The nanobody in this exercise covers a largely helical patch on its target, a bacterial anti-sigma factor antagonist. The patch mixes leucine and methionine side chains with serines, threonines and a few charged residues, and a neighbouring loop adds a tyrosine.

Target sequence: MEINKAISNQNVIITLKGRLDTMTAPQLDDEAKSIDFDEVETVTLNLKDLEYISSSGLRVILALYKNLKSKGGNLKIVNVSNTIMELFSMTGMADYLDIKQG

Starting nanobody: EVQLVESGGGLVQPGGSLTLSCAASGFTSDDVAMAWYRQAPGKKRELVAGILNEEYISYMDSVKGRFTISRDNAKNSVYLQMNSLRAEDTAVYYCAALPLHPRLSLYWGQGTLVTVSS

A model of the two together, with the target as the first chain:
């Protein structure tokens, strides 16, 4: 899985490409832990090129949300495919997360 | 080959209860989201309840407190316990599966009719 992280002022954009699975979820977790949550207002996950996400991947995304929320920050998720949107709906994560398709 | 077989539909009076069951086969992974959808005549199909595991469960607002989704991984089955049924719950109920591995693909059962009428 390829992870690209771009930082601008108080905003961080994390772009994921490939598969967010049990083997690769630690990569995202490590990138998320490197964020200075005291200095960051918004983290945006760009899922345009994400092909697959496992339950381990969902847990890392939820942990990132909780960490941001606890520091007054926001998590946005953008460019979600119809199938990944359905997954977020079925799991109840769409109730918490600020998700934009496309 | 993924197969989903629903059962438990029928005619019930308002305030009554039904349990829907869905037996699934053809999965090779524990990472499968399961859900119940419903479609009333002339309406769009809507998500009623979904489950990946005990941490990831969802319900549509109108059924919260009345419906309970559960699963039995040993039997590879998902259930919908429907209590306090109302006429507006009348629909064809569909079991759906979204295996997360190897690829995200959404599969559907053929549906089971639930009619709530006095």
């Amino acid at each position: 899985m390829e992870i690209n992280k771009a930082i601008s002022n108080q905003n961080v954009i994390i772009t994921l490409k490939g598969r967010l699975d049990t083997m690769t979820a630690p990569q995202l977790d490590d990138e998320a832990k490197s964020i200075d949550f005291d200095e960051v207002e918004t983290v945006t996950l760009n899922l345009k090129d994400l092909e697959y996400i496992s339950s381990s991947g969902l847990r890392v995304i939820l942990a990132l949300y909780k960490n941001l929320k606890s520091k007054g920050g926001n998590l946005k998720i953008v460019n979600v495919s119809n199938t990944i949107m359905e997954l977020f709906s079925m799991t109840g994560m769409a109730d918490y997360l600020d998700i934009k398709q496309g | 080959e993924v197969q989903l077989v629903e059962s438990g539909g029928g005619l019930v009076q308002p305030g009554g209860s039904l349990t829907l069951s869905c037996a699934a086969s053809g999965f090779t992974s524990d990472d499968v989201a399961m859900a119940w959808y419903r479609q009333a005549p002339g309406k769009k199909r809507e998500l009623v309840a979904g489950i990946l595991n005990e941490e990831y469960i969802s319900y549509m607002d109108s059924v919260k407190g009345r419906f309970t989704i559960s699963r039995d991984n040993a039997k590879n089955s998902v259930y919908l316990q429907m209590n306090s049924l109302r006429a507006e719950d009348t629909a064809v109920y569909y079991c759906a599966a979204l295996p997360l591995h190897p690829r995200l693909s959404l599969y559907w059962g053929q549906g089971t009719l639930v009619t709530v009428s006095s």

All structures and effects here are computed, from comparisons of modelled interfaces, rather than measured. Numbering is sequential along each chain and follows no antibody scheme. Residues belong to the nanobody unless marked as the target's. Each variant is made from and compared with the working design, initially the starting nanobody.

## Variant 1

What does G50N+I57E+S58G+L106W do to binding?

Prediction: Predicted affinity falls sharply. In the working design, Ser58 hydrogen-bonds to the backbone of target Ser89 and Met90, while Gly50 and Leu106 graze that methionine. The variant cannot be placed reliably, so a lost hydroxyl and crowding are only possible causes.

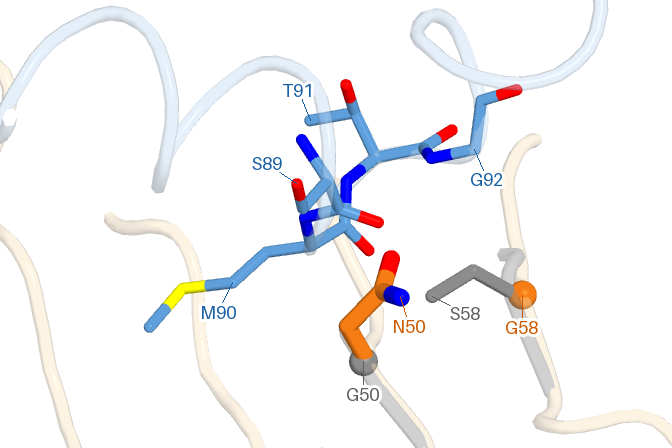
G50N and S58G overlaid on the earlier pose near target Ser89 and Met90, with old side chains gray, new ones orange and target residues blue. In every panel, a dashed line is a polar contact in that particular model; the text counts only contacts that most of the models share.

## Variant 2

How does Y56L+L100W fare?

Prediction: The pair is predicted to strengthen binding and becomes the working design. Leu56 keeps the tyrosine's contacts with target Thr91 and Met93 and adds target Leu58. Trp100 gives up a backbone hydrogen bond to target Tyr52 and contacts with target Ser54 and Leu87, but lies against target Arg19 and Tyr52. A broad ring plausibly suits those flat side chains, though either mutation could be responsible.

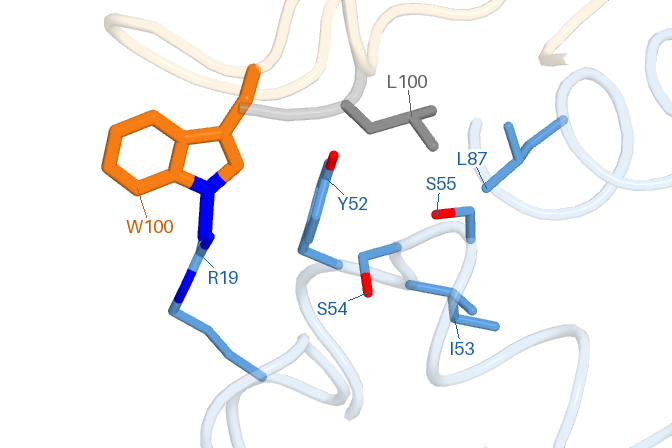
L100W beside target Arg19, Tyr52, Ser54 and Leu87.

## Variant 3

What follows from I57L+W100Q+S105D?

Prediction: Predicted affinity rises, and all three mutations are carried forward. Leu57 forms a backbone-to-backbone hydrogen bond with target Thr91, which Ile57 only brushes. Gln100 stays against target Tyr52 and replaces packing against target Arg19 with a hydrogen bond, a natural role for an amide. Asp105 has no steady partner. The added bonds may explain the gain.

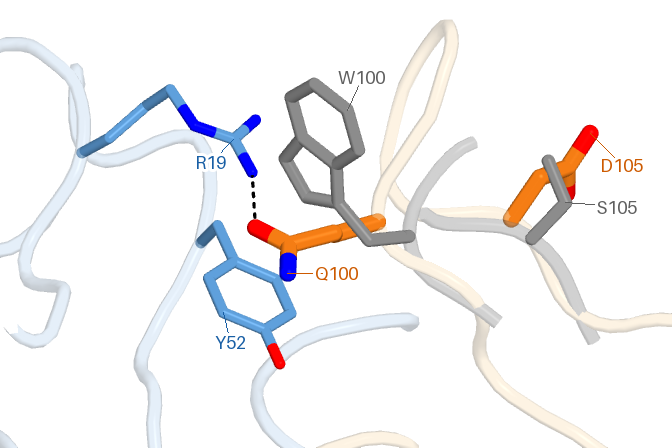
W100Q and S105D with target Arg19 and Tyr52.

## Variant 4

Does A33S+I51L+H101F+L106T help or hurt?

Prediction: It is predicted to weaken binding greatly. Before mutation, Ala33, Ile51 and Leu106 all lightly touch target Met90, and His101 has no lasting contact. No dependable complex emerges for the variant, which leaves the cause open.

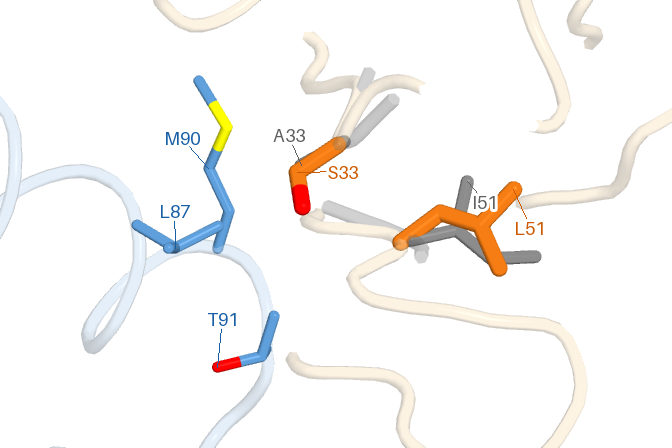
A33S and I51L overlaid on the earlier pose near target Leu87, Met90 and Thr91.

## Variant 5

What happens with L57I+Q100L?

Prediction: Predicted affinity is lower. Ile57 loses the backbone bond to target Thr91. Leu100 bonds through its backbone to target Tyr52 and meets target Ser54 and Leu87, but its nonpolar side chain cannot keep the hydrogen bond to target Arg19. Asp31 also loses its hold on target Tyr52 and Ser54.

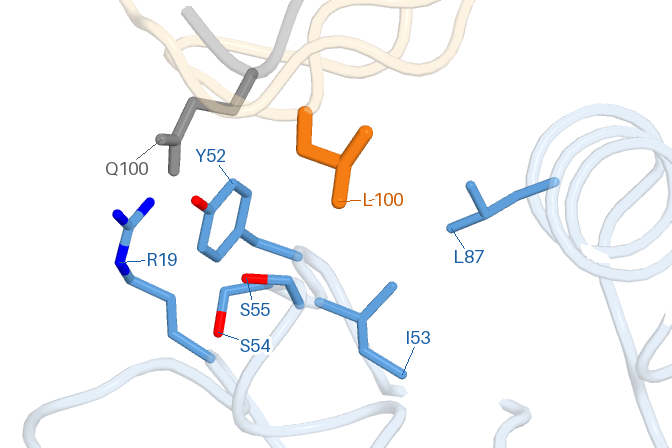
Q100L among target Arg19, Tyr52, Ser54 and Leu87.

## Variant 6

How does binding respond to D31T+S58Y?

Prediction: Binding is predicted to weaken. Asp31 hydrogen-bonds to target Tyr52 and Ser55, whereas Thr31 holds nothing steadily. Tyr58 reaches target Gly92 and Asp95 but gives up serine's bonds to the target backbone. The new packing apparently cannot make up for two lost polar anchors.

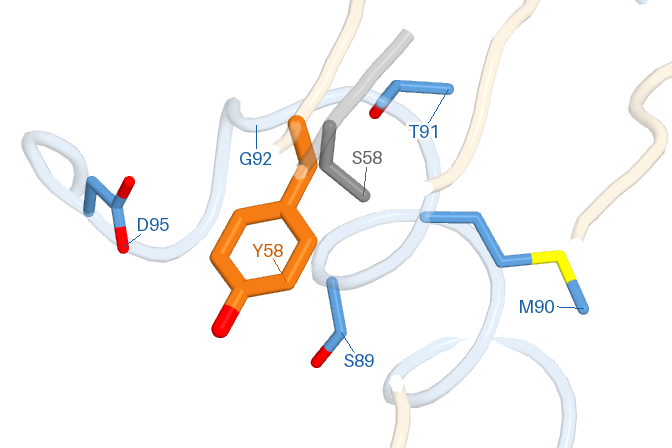
S58Y with target Ser89, Met90, Gly92 and Asp95.

## Variant 7

What is the effect of L52Y+E55D+L98D?

Prediction: Predicted affinity falls steeply. The nanobody's new Tyr52 keeps leucine's partners, but Asp55 loses the salt bridge from Glu55 to target Arg59, perhaps because it is shorter. Leu98 rests against target Glu86, Leu87 and Met90, while Asp98 scarcely engages. A carboxylate probably sits poorly beside one acidic and two nonpolar residues.

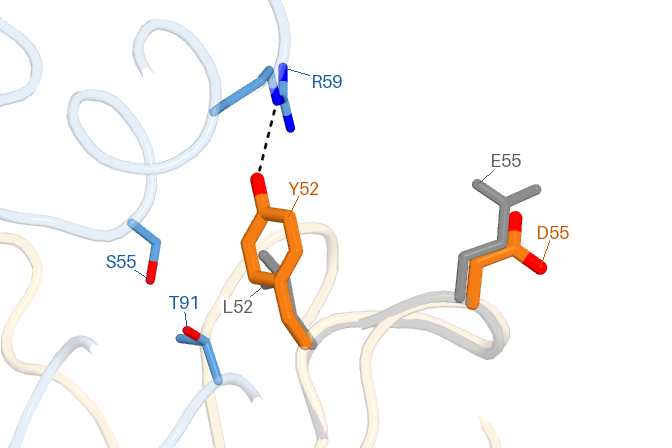
L52Y and E55D near target Ser55, Arg59 and Thr91, with the old binder overlaid on the new pose.

## Variant 8

Where does D31W+A96Y lead?

Prediction: Predicted affinity is far lower, and the binding geometry is uncertain. Tryptophan removes the Asp31 carboxylate beside target Ser55, and tyrosine adds a ring where Ala96 just touches target Met90. Either could be too bulky.

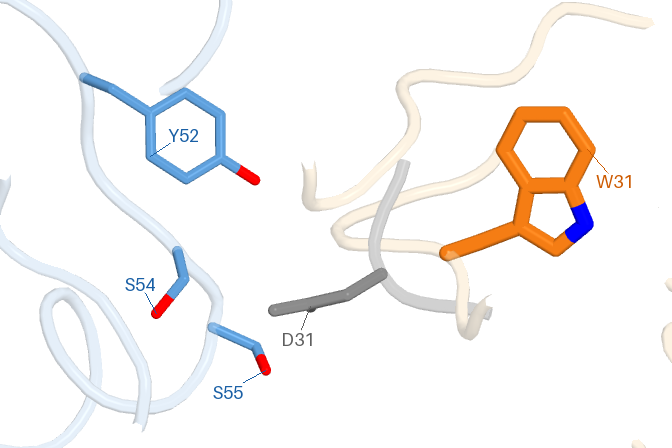
D31W beside target Tyr52, Ser54 and Ser55.

## Variant 9

What does A96I+Q100E change?

Prediction: The pair is predicted to weaken binding substantially. Ile96 makes fuller contact with target Met90 than alanine does, but Leu98 loses that residue, suggesting competition for space. Glu100 leaves target Arg19 and Tyr52 to hydrogen-bond with target Thr22 and Ser56. Despite its charge, it forms no salt bridge with the arginine.

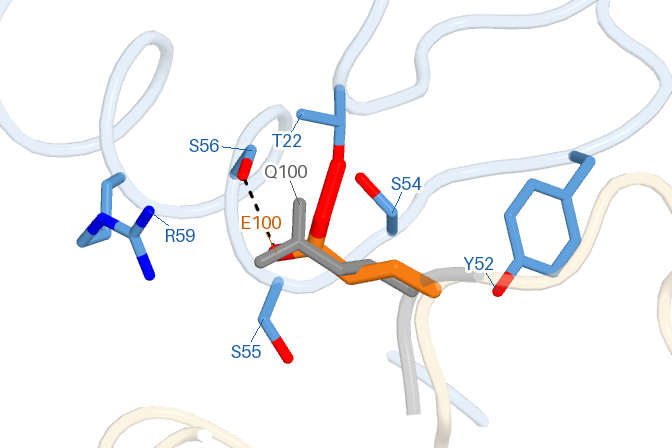
Q100E near target Thr22, Tyr52 and Ser56, with the old binder overlaid on the new pose.

## Variant 10

How does G50I+S58N+L98W compare?

Prediction: Predicted affinity falls a long way. Gly50, Ser58 and Leu98 all border target Met90, and each replacement is larger. Overfilling that space is a reasonable guess, but there is no trustworthy pose to check it against.

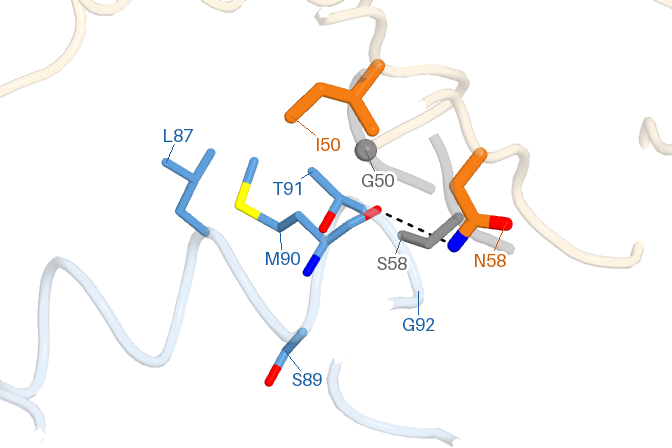
S58N and G50I around target Ser89, Met90 and Thr91.

## Variant 11

What comes of M34Y+S58N+Q100I?

Prediction: Predicted affinity is much lower. Position 34 remains a marginal contact. Asn58 keeps the bond to the backbone of target Ser89 but loses the one to target Met90. Ile100 trades target Arg19 and Tyr52 for target Ile53, Ser54 and Leu87. The missing hydrogen bonds may outweigh this packing.

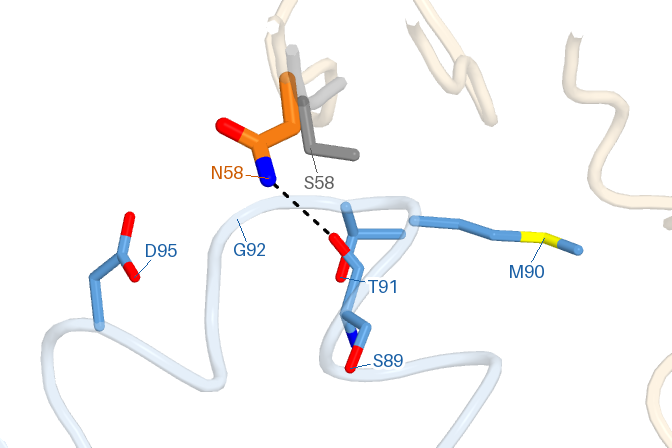
S58N beside target Ser89, Met90 and Gly92.

## Variant 12

Which way does M34V+G50N+L57D+L98N move affinity?

Prediction: Predicted affinity falls heavily. Asn50 gains contacts with target Met90 and Thr91, but Asp57 loses its backbone bond and polar Asn98 only skims the surface that leucine covers. The nanobody shifts, breaking the hydrogen bond from Tyr37 to target Glu86. New local contacts can thus accompany wider losses.

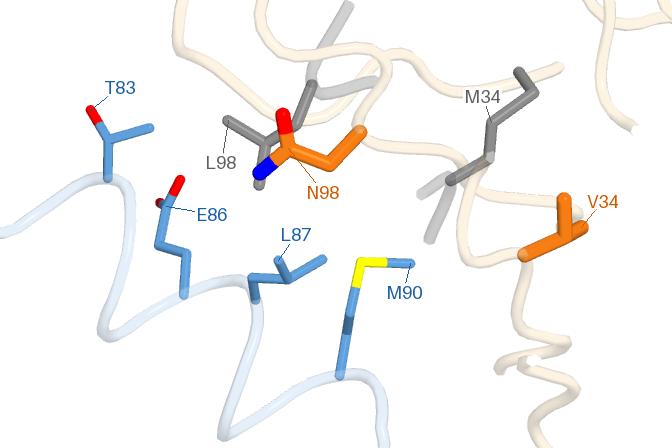
L98N and M34V with target Thr83, Glu86, Leu87 and Met90.

## Variant 13

What does S29I+L57I do?

Prediction: It is predicted to weaken binding greatly. Position 29 has no stable target contact before or after, and Ile57 loses the bond to target Thr91. The pose moves, and Asp31 loses much of its network. The mutated residues' own contacts do not explain so large an effect.

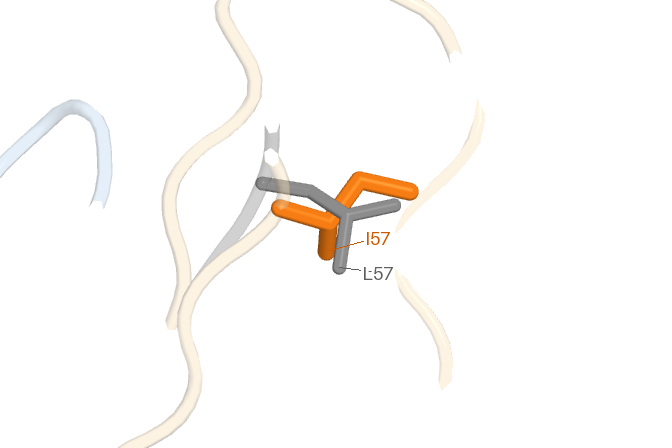
L57I with the old binder overlaid on the new pose and no target residue near enough to draw.

## Variant 14

Is A33S+S58R a gain or a loss?

Prediction: Predicted affinity falls. Ser33, like alanine, touches the target only lightly. Arg58 gains a salt bridge to target Asp95 and contact with target Gly92, but loses the bonds to the backbone of target Ser89 and Met90. A short hydroxyl seems to serve better here than a long charged side chain.

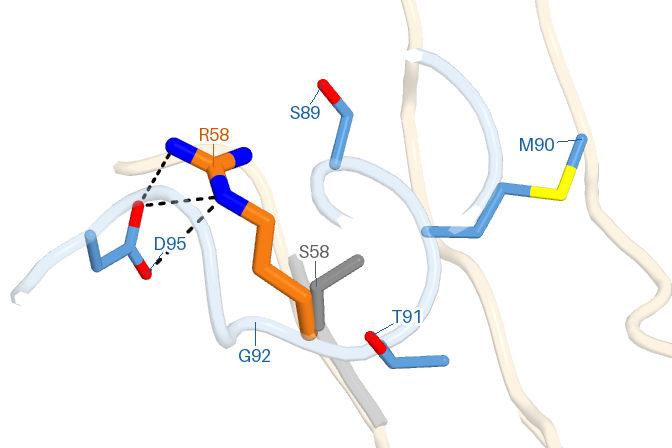
S58R with target Ser89, Met90, Gly92 and Asp95.

## Variant 15

How does D31L+E55Y+L56T+Q100I perform?

Prediction: Predicted affinity is far lower, with no reliable placement on the target. The mutations remove the side chains that bond to target Ser55, Arg59 and Arg19, and shorten the one lying against target Leu58. Any of these losses could contribute.

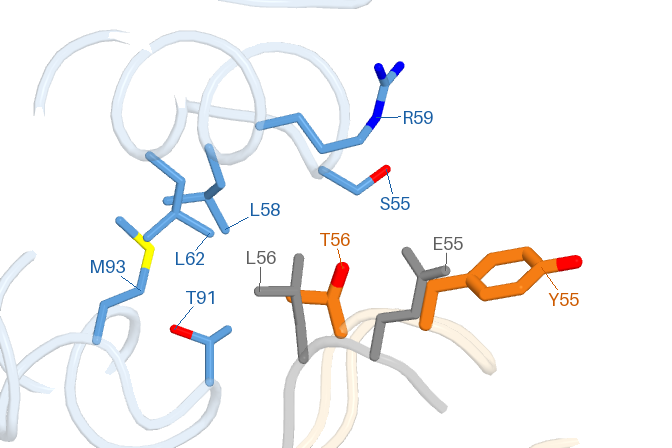
L56T and E55Y near target Ser55, Leu58, Arg59 and Thr91.

## Variant 16

What results from D31F+G50A+L52V+A96V?

Prediction: Binding is predicted to weaken sharply. Phenylalanine cannot reproduce the side-chain hydrogen bonding of Asp31, valine shortens the reach of Leu52 toward target Ser55 and Thr91, and positions 50 and 96 grow beside target Met90. These explanations are tentative because the pose is unresolved.

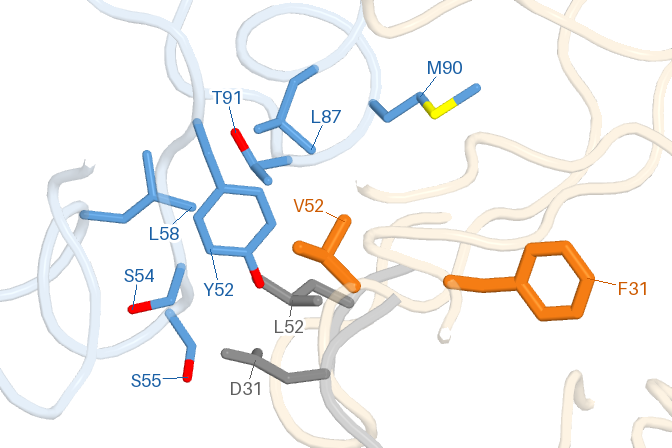
L52V and D31F with target Tyr52, Ser54, Ser55 and Thr91.

## Variant 17

Does L57I+Q100L+H101L raise or lower affinity?

Prediction: Predicted affinity is lower. Ile57 keeps the backbone bond to target Thr91 this time, and both new leucines meet target Tyr52. However, the hydrogen bond to target Arg19 disappears and Asp31 loses contacts. Both losses also occur in variant 5, so they may matter more than the bond at position 57.

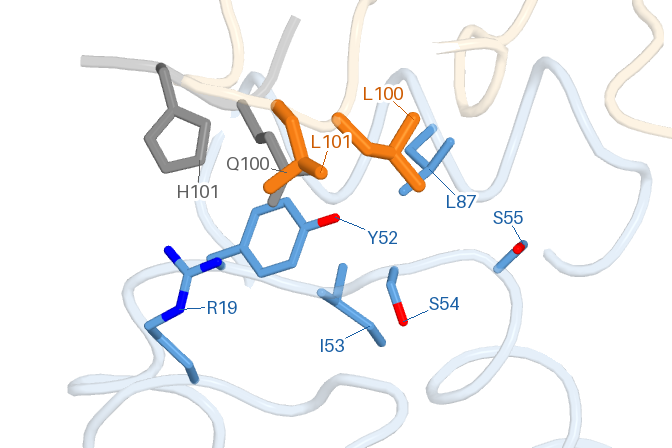
Q100L and H101L beside target Arg19, Tyr52, Ser54 and Leu87.

## Variant 18

What happens with G50V+L52T+E55W+L57N?

Prediction: Predicted affinity falls steeply. These CDR2 mutations remove the charge paired with target Arg59, make two leucines near target Thr91 polar, and add bulk beside target Met90. The modelled complex is too uncertain to show what replaces the old contacts.

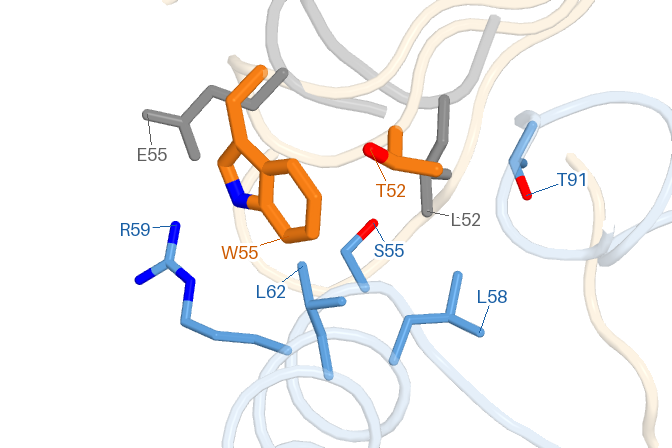
L52T and E55W near target Ser55, Arg59 and Thr91.

## Variant 19

How does L56Y+L57I+Q100W+P102R fare?

Prediction: Predicted affinity is higher, and this becomes the working design. Tyr56 keeps target Leu58 and Thr91, exchanges target Ser55 for Met93, and hydrogen-bonds to the backbone of target Arg59. Trp100 replaces glutamine's hydrogen bond with packing across target Arg19, Glu51 and Tyr52. Ile57 loses its backbone bond and Arg102 has no steady partner, so the two aromatics are the likeliest contributors, although neither is tested alone.

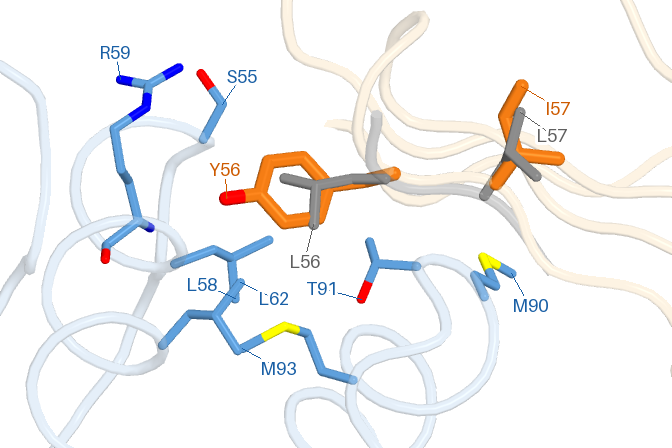
L56Y and L57I with target Leu58, Arg59, Thr91 and Met93.

## What the target asks of a binder

Variant 19 is the best design overall, with predicted affinity far higher than at the start.

Final sequence: EVQLVESGGGLVQPGGSLTLSCAASGFTSDDVAMAWYRQAPGKKRELVAGILNEEYISYMDSVKGRFTISRDNAKNSVYLQMNSLRAEDTAVYYCAALPWHRRLDLYWGQGTLVTVSS

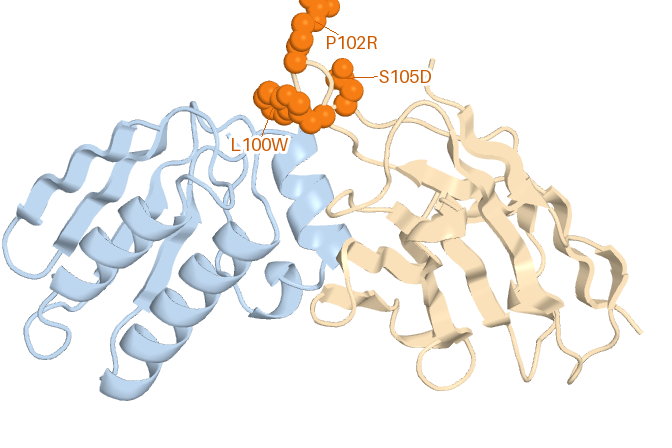
The final complex, with the target pale blue, the nanobody pale orange and side chains that differ from the start as orange spheres.

Positions 56 and 57 end as they begin, so the net change is L100W+P102R+S105D. Of these three residues, only Trp100 contacts the target steadily. Every variant combines mutations, so preferences at single positions remain inferences.

The predictions favor a compact nonpolar cradle for target Met90, built from Ala33, Ala35, Tyr37 and Leu98, with Gly50 and Ala96 kept small. Beside it, Leu47 covers target Ser89, Leu52 and Tyr56 cover target Thr91, and Leu104 meets target Tyr52 and Thr83. Leucine is also tolerated at position 56, and either leucine or isoleucine at 57.

Around this core they favor precise polar partners: Asp31 for target Ser55, Tyr37 for target Glu86, Glu55 for target Arg59, and Ser58 for the backbone of target Ser89 and Met90. Position 100 does best with a side chain that engages both target Arg19 and Tyr52, as tryptophan and glutamine do.

The predictions disfavor added bulk at positions 50 and 96, polar residues at 98, and leucine, isoleucine or glutamate at 100. They also disfavor replacing Asp31, Glu55 or Ser58, even when the replacement offers a new contact of its own.